Biochemist: A phenylalanine on a short helix stands out at this site on the target, a cyanovirin-N domain protein from Nostocales.

The target's sequence is: MKQNLFNVIALLATSTLVGINNPANATPSNYQKSCNNISVFGNVLSANCSRTNGSFNKTSIVLRGIENINGTFKVTDPGKVSNYQFTCQNIRIRGNDLKAACKSRNGTLKWTSTVLQGIENINGVLKYSSSP

Our 75-residue minibinder starts as: DSKKEKKLEKLFKEAEKMLIKMMKKFKNNPKKSSILENMYNQYIRFKEEAKEGGFPYEVIKEYLLSMLIYLKELA

The predicted pose of the binder on its target:
């Protein structure tokens, strides 16, 4: 245990505190840098992603951990298949930014967006970075 | 693979049957009926894209199973 943040770094511990507030798996997705034709159907992300040899591969992945909570995207259980699609409409993707109109508790639609976390292009295949 | 294709065909039939059943069950529940109508419209578009070869087997399987789980929870 420690502290100090001990180290004075500790001053920098404020920076570390920012890091502590970012769960280890909360890294913005980077696939958009090497994929094109990025699209989403419900909770399924698809793209045409470059392999290490320069050829392209059409790939898809089921998005995880995203729920609609009262009209707003929330990242909850990263192991759970996302279910927001059933209460959201006009679901779209721009790069790594997911946007939709989601139903709030009172039944109205609210526009919401979130940056997808942890998805990489590994040799032409979309994968979550924590996946072996 | 015709074995995987046959399994998907069965899963599509099962999911669609359950969705229609729940739409009938909650016909007079405006909140649940609205959700189910949205699910149906999305499901039809997903099914069309899947038939065009747009998704691999495991993605289609996971989508359909998650829809069935959600329908059970909605009940």

How do they meet?

Structural biologist: That phenylalanine is F86, and the binder's M39, M67 and Y70 lie against it. The binder's second and third helices and the loop between them also cover target F41, V44, V62 and V81. All structures and changes in binding here are computed, not measured.

Biochemist: What does I35L/Y63F/S66V do to the binder?

Structural biologist: It is predicted to boost binding greatly. In helix 2, L35 trades target T87 for F86. In helix 3, F63 rests on target F41, where tyrosine only grazed the surface, and V66 adds target F86 to serine's contact with V81. Shedding hydroxyls plausibly suits this greasy patch, though no single replacement can take the credit. This becomes the reference, the design that new ones are built on and compared with.

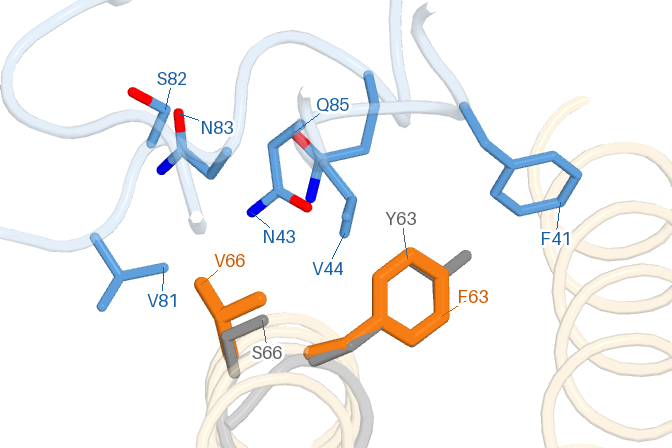
S66V and Y63F near target F41 and V81, with old side chains gray, new ones orange and target residues blue. In every panel, a dashed line is a polar contact in that particular model; some don't hold up in repeat predictions, and the text doesn't count them.

Biochemist: And V66M/M67W?

Structural biologist: Expected affinity drops sharply, and no reliable bound arrangement emerges. Both original side chains touch target F86, so enlarging them together may crowd it.

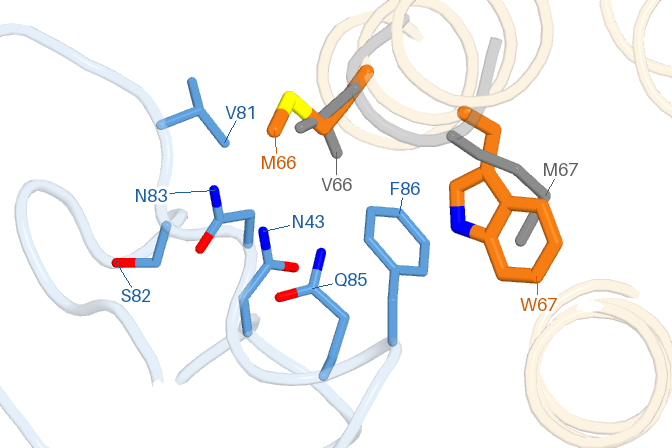
V66M and M67W near target V81 and F86.

Biochemist: What about Y70M alone, in helix 3?

Structural biologist: It is predicted to diminish binding severely. Methionine still reaches target F86, but binder L35 loses that ring and binder Q42 loses its hydrogen bond to the target's Q85 backbone. Contacts gained elsewhere apparently don't compensate. Tyrosine's rigid ring may help seat the binder.

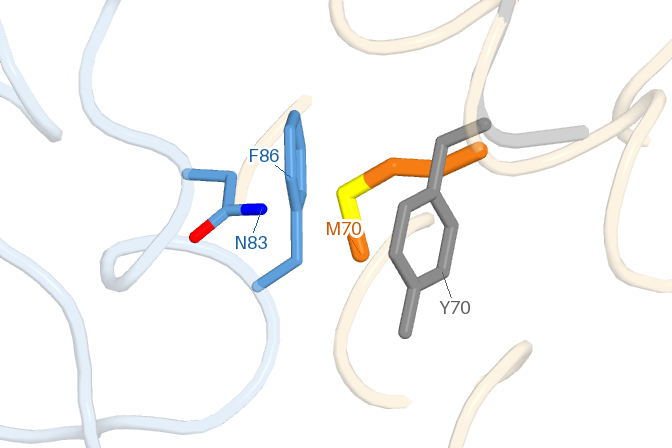
Y70M near target N83 and F86, with the old binder laid onto the new pose.

Biochemist: How does L35I/M39F/Q42L fare in helix 2?

Structural biologist: It is expected to reduce affinity. I35 only brushes target F86, while F39 covers Q85 and F86. L42 gives up the backbone hydrogen bond to lie on target F41, G42 and Q85, and binder F46 leaves F41. With gains and losses mixed, I can't assign the cause.

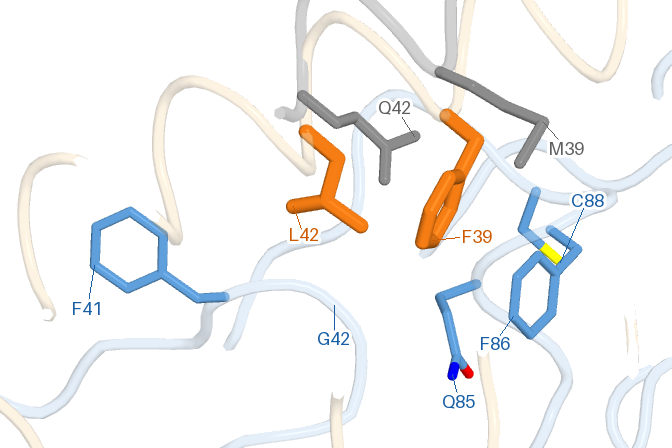
Q42L and M39F near target F41, Q85 and F86.

Biochemist: Suppose the binder gets R45K/E62S.

Structural biologist: Predicted binding falls steeply. K45, in helix 2, touches target F41 as arginine does. S62, in helix 3, keeps target V62 but loses V81 and glutamate's salt bridge to R64. That short, uncharged side chain is the likelier culprit.

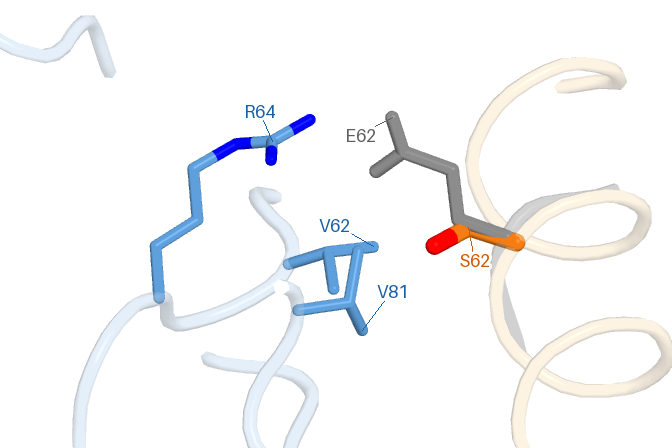
E62S near target V62, R64 and V81.

Biochemist: And M39Y/E62W?

Structural biologist: This is predicted to diminish binding heavily. Y39 stays on target F86, but W62 retains only V81, losing target V62 and the salt bridge. The binder shifts, forming new backbone hydrogen bonds while its L35 and F46 leave the target's phenylalanines. The added bulk may be displacing it.

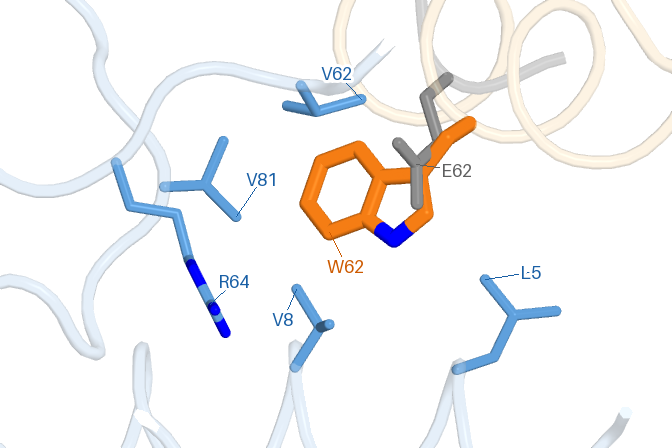
E62W near target V62, R64 and V81.

Biochemist: What happens with S34G/R45K/V66T?

Structural biologist: Affinity is expected to decline. G34 loses a marginal touch on target K103, while K45 and T66 keep their predecessors' partners, so contacts explain little. Glycine may loosen helix 2, or threonine's hydroxyl may sit poorly by target V81 and F86.

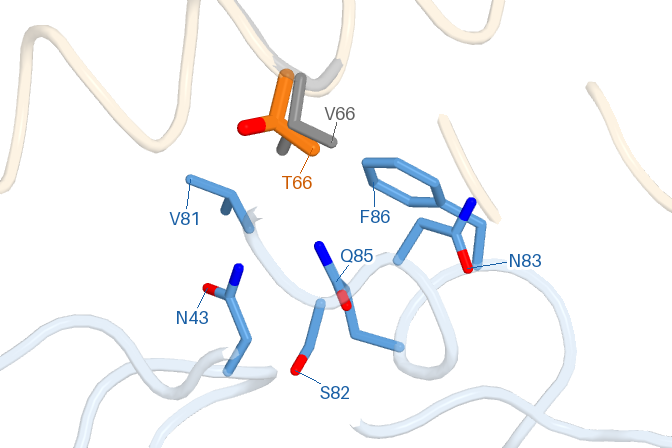
V66T near target V81 and F86.

Biochemist: How about F55Y/V66N?

Structural biologist: Predicted binding is essentially unchanged, so the reference stays. Y55, in the loop, lies on target V44 as phenylalanine does. N66 keeps target V81 and swaps F86 for hydrogen bonds to N83 and Q85, so a polar group can find partners here.

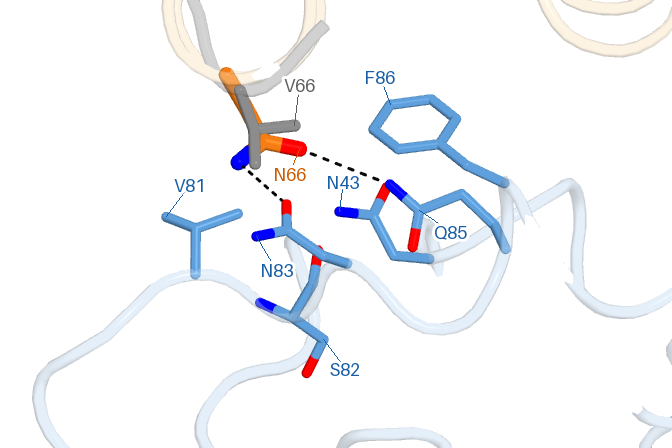
V66N near target V81, N83, Q85 and F86.

Biochemist: What does M39Y/F55W give?

Structural biologist: A large reduction in expected affinity, with no dependable placement of the binder. The original residues sit against target F86 and V44, and either larger ring might not fit. Both designs containing M39Y fare badly, but neither isolates it.

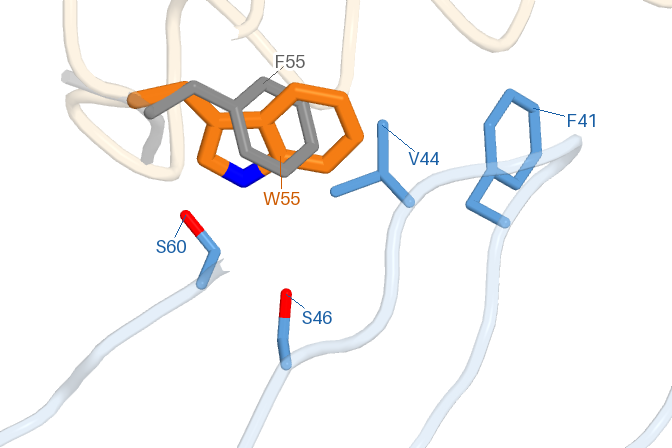
F55W near target F41 and V44.

Biochemist: And E62R/F63L, side by side in helix 3?

Structural biologist: The pair is predicted to diminish binding drastically, leaving the complex uncertain. Arginine would put a positive charge where glutamate pairs with target R64, and leucine removes the ring that meets target F41. Either could matter.

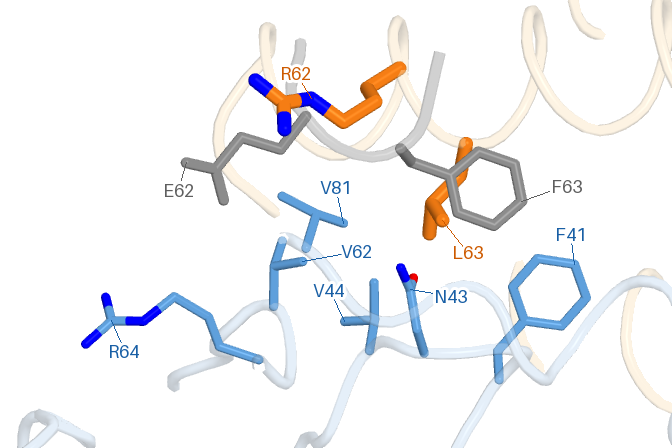
F63L and E62R near target F41, V62 and R64.

Biochemist: What about F55Y by itself?

Structural biologist: It is expected to enhance affinity, and it joins the reference. Both rings rest on target V44, so the contacts don't reveal why. Since F55Y/V66N comes out level, I infer that asparagine at 66 offsets this gain despite its hydrogen bonds.

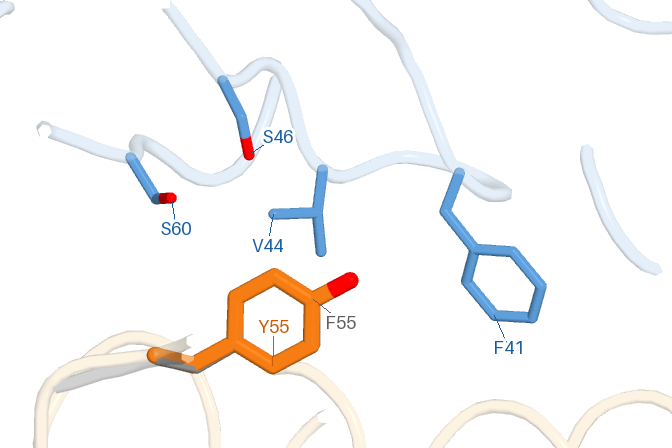
F55Y near target V44, S46 and S60.

Biochemist: How does G54Q/E62Y compare?

Structural biologist: It is predicted to diminish binding. Q54, in the loop, hydrogen-bonds to target K58, where glycine only skims S60. Y62 keeps target V62 and V81 and adds S15, but forfeits the R64 salt bridge. Losing the charge may outweigh the new contacts, or the loop may need glycine's flexibility.

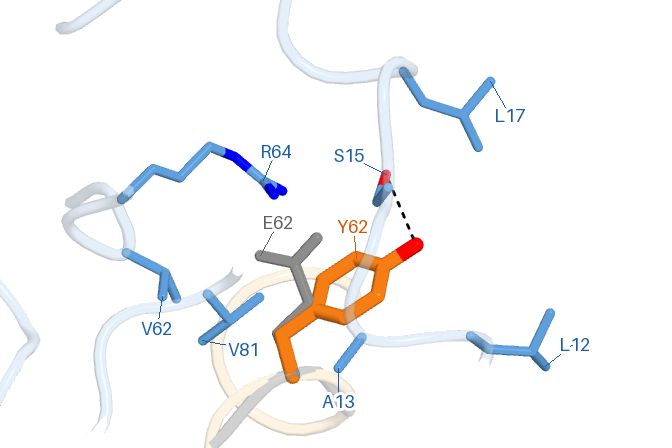
E62Y near target S15, V62, R64 and V81, with the old binder laid onto the new pose.

Biochemist: And F63M/V66M/M67Q?

Structural biologist: Expected affinity is much lower. M63 leaves target F41 for N43, V44 and V62, and M66 keeps valine's partners. Q67 makes no lasting contact, whereas methionine lies on target F86. Withdrawing from both aromatic rings probably costs the most.

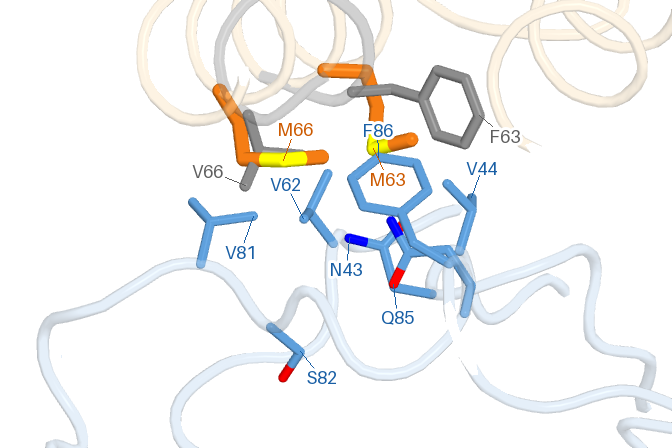
V66M and F63M near target V44, V62, V81 and F86.

Biochemist: What comes of F63I/M67Q?

Structural biologist: This too is predicted to diminish binding greatly. I63 sits on target V44 and V62 instead of F41. Q67 does reach target F86, but binder V66 loses it. An amide may be a poor substitute for methionine's nonpolar chain, although position 63 changes in both designs with M67Q.

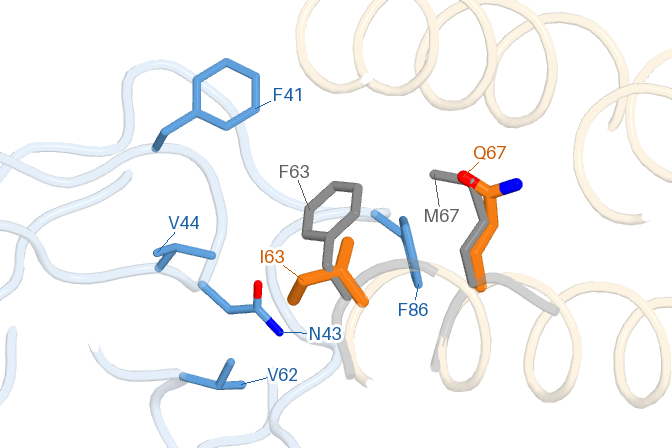
F63I and M67Q near target F41, V44, V62 and F86.

Biochemist: What of L35Y/F46Y/Y70H?

Structural biologist: It is expected to reduce affinity markedly, and the binder finds no convincing position. In the reference, L35 meets target F86, F46 meets F41, and Y70 spans N83 and F86. Each replacement brings a polar atom or a different shape to an aromatic contact, and I can't separate their effects.

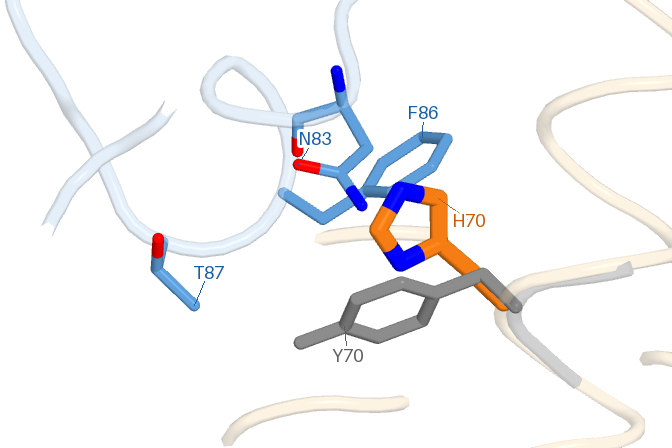
Y70H near target N83 and F86, with the variant laid onto the earlier design's pose.

Biochemist: How does D1S/Q42L do?

Structural biologist: It is predicted to boost binding, and both replacements enter the reference. Position 1 has no stable target contact either way. L42 exchanges the Q85 backbone hydrogen bond for packing against target F41, Q85 and F86. Bridging the two rings is the likely benefit, which suggests the trouble in L35I/M39F/Q42L lies with the other replacements or their combination.

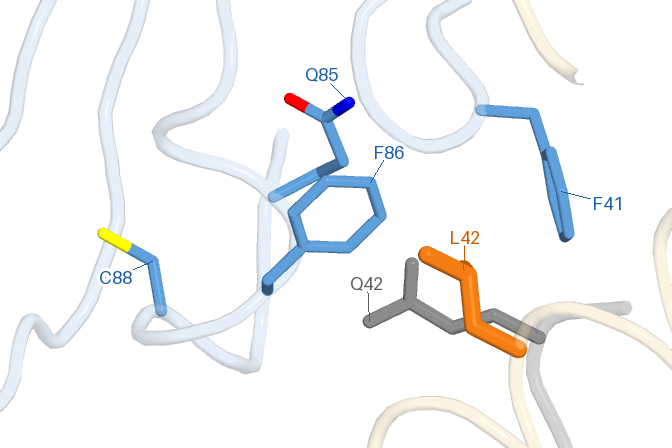
Q42L near target F41, Q85 and F86.

Biochemist: And L42H/V59L/Y70M?

Structural biologist: Predicted binding suffers badly, with no trustworthy complex to inspect. Y70M is already unfavorable alone. Histidine also makes the leucine bridge more polar, and L59 may overfill the spot where valine, in helix 3, meets target V44, S60 and V62.

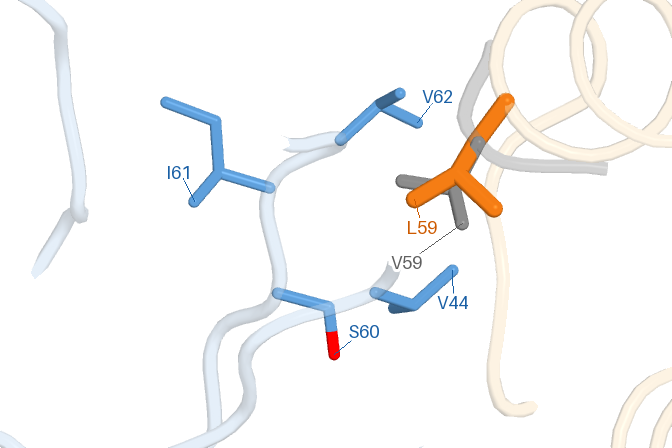
V59L near target V44, S60 and V62.

Biochemist: What about L42A/E49P?

Structural biologist: That is expected to reduce affinity sharply, and the binder's placement is again unresolved. Alanine is probably too short to span target F41 and F86. E49 has no persistent target contact in the reference, but proline could distort helix 2.

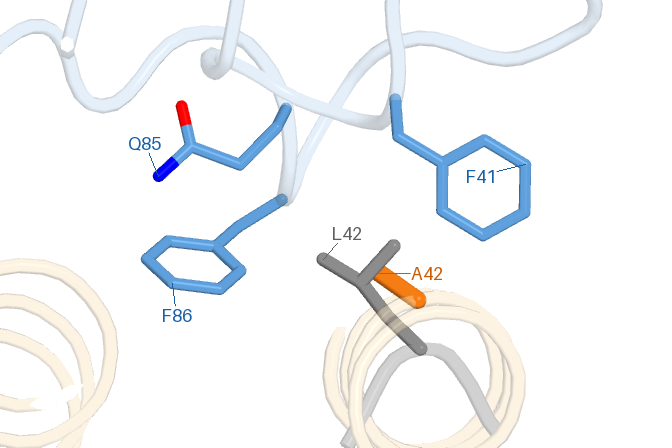
L42A near target F41, Q85 and F86.

Biochemist: What does K3A/E49R do?

Structural biologist: It is expected to enhance affinity and becomes the reference. Position 3, in helix 1, makes no steady contact before or after. R49 settles against target F41, while binder F63 loses that contact. Arginine's long chain and flat, charged tip suit an aromatic face, making it the likelier contributor, though it isn't isolated.

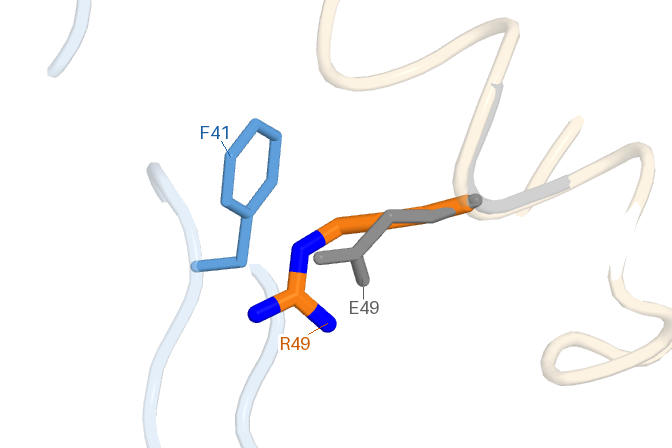
E49R near target F41, with the old binder laid onto the new pose.

Biochemist: Which design is best overall?

Structural biologist: That one, carrying D1S/K3A/I35L/Q42L/E49R/F55Y/Y63F/S66V. It is predicted to bind far more strongly than the start, with a confidently modelled interface.

Its sequence is: SSAKEKKLEKLFKEAEKMLIKMMKKFKNNPKKSSLLENMYNLYIRFKERAKEGGYPYEVIKEFLLVMLIYLKELA

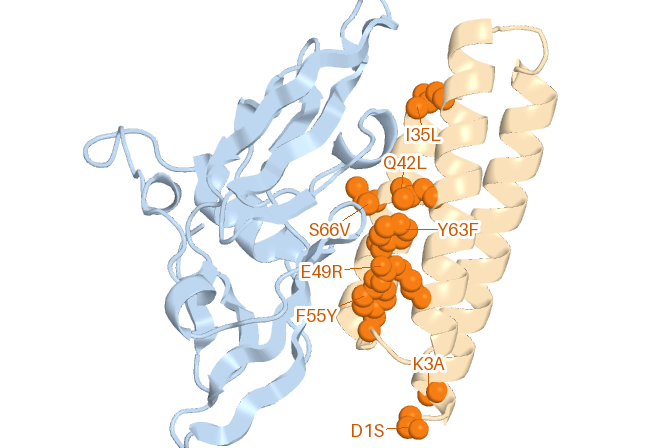
The whole final complex, target pale blue and binder pale orange, with side chains that differ from the start as orange spheres.

Biochemist: So what does this target want from a binder?

Structural biologist: The predictions favor close, mostly nonpolar cover for its two phenylalanines. Around target F86, they favor leucine at binder position 35, methionines at 39 and 67, valine at 66 and tyrosine at 70. Leucine at 42 bridges to target F41, which the binder's R45, F46 and R49 also cover. Over target V44 and V62, they favor tyrosine at 55 and compact valine at 59.

They also favor keeping E62 and F63, since every design replacing either has weaker predicted binding, even though the best model shows neither the R64 salt bridge nor F63 on F41. Avoid methionine at 70, and be wary of bulkier residues at 39, 62 or 67, polar ones at 66 or 67, and glycine or proline in helix 2. Those broader cautions rest on combined replacements, so they are less certain.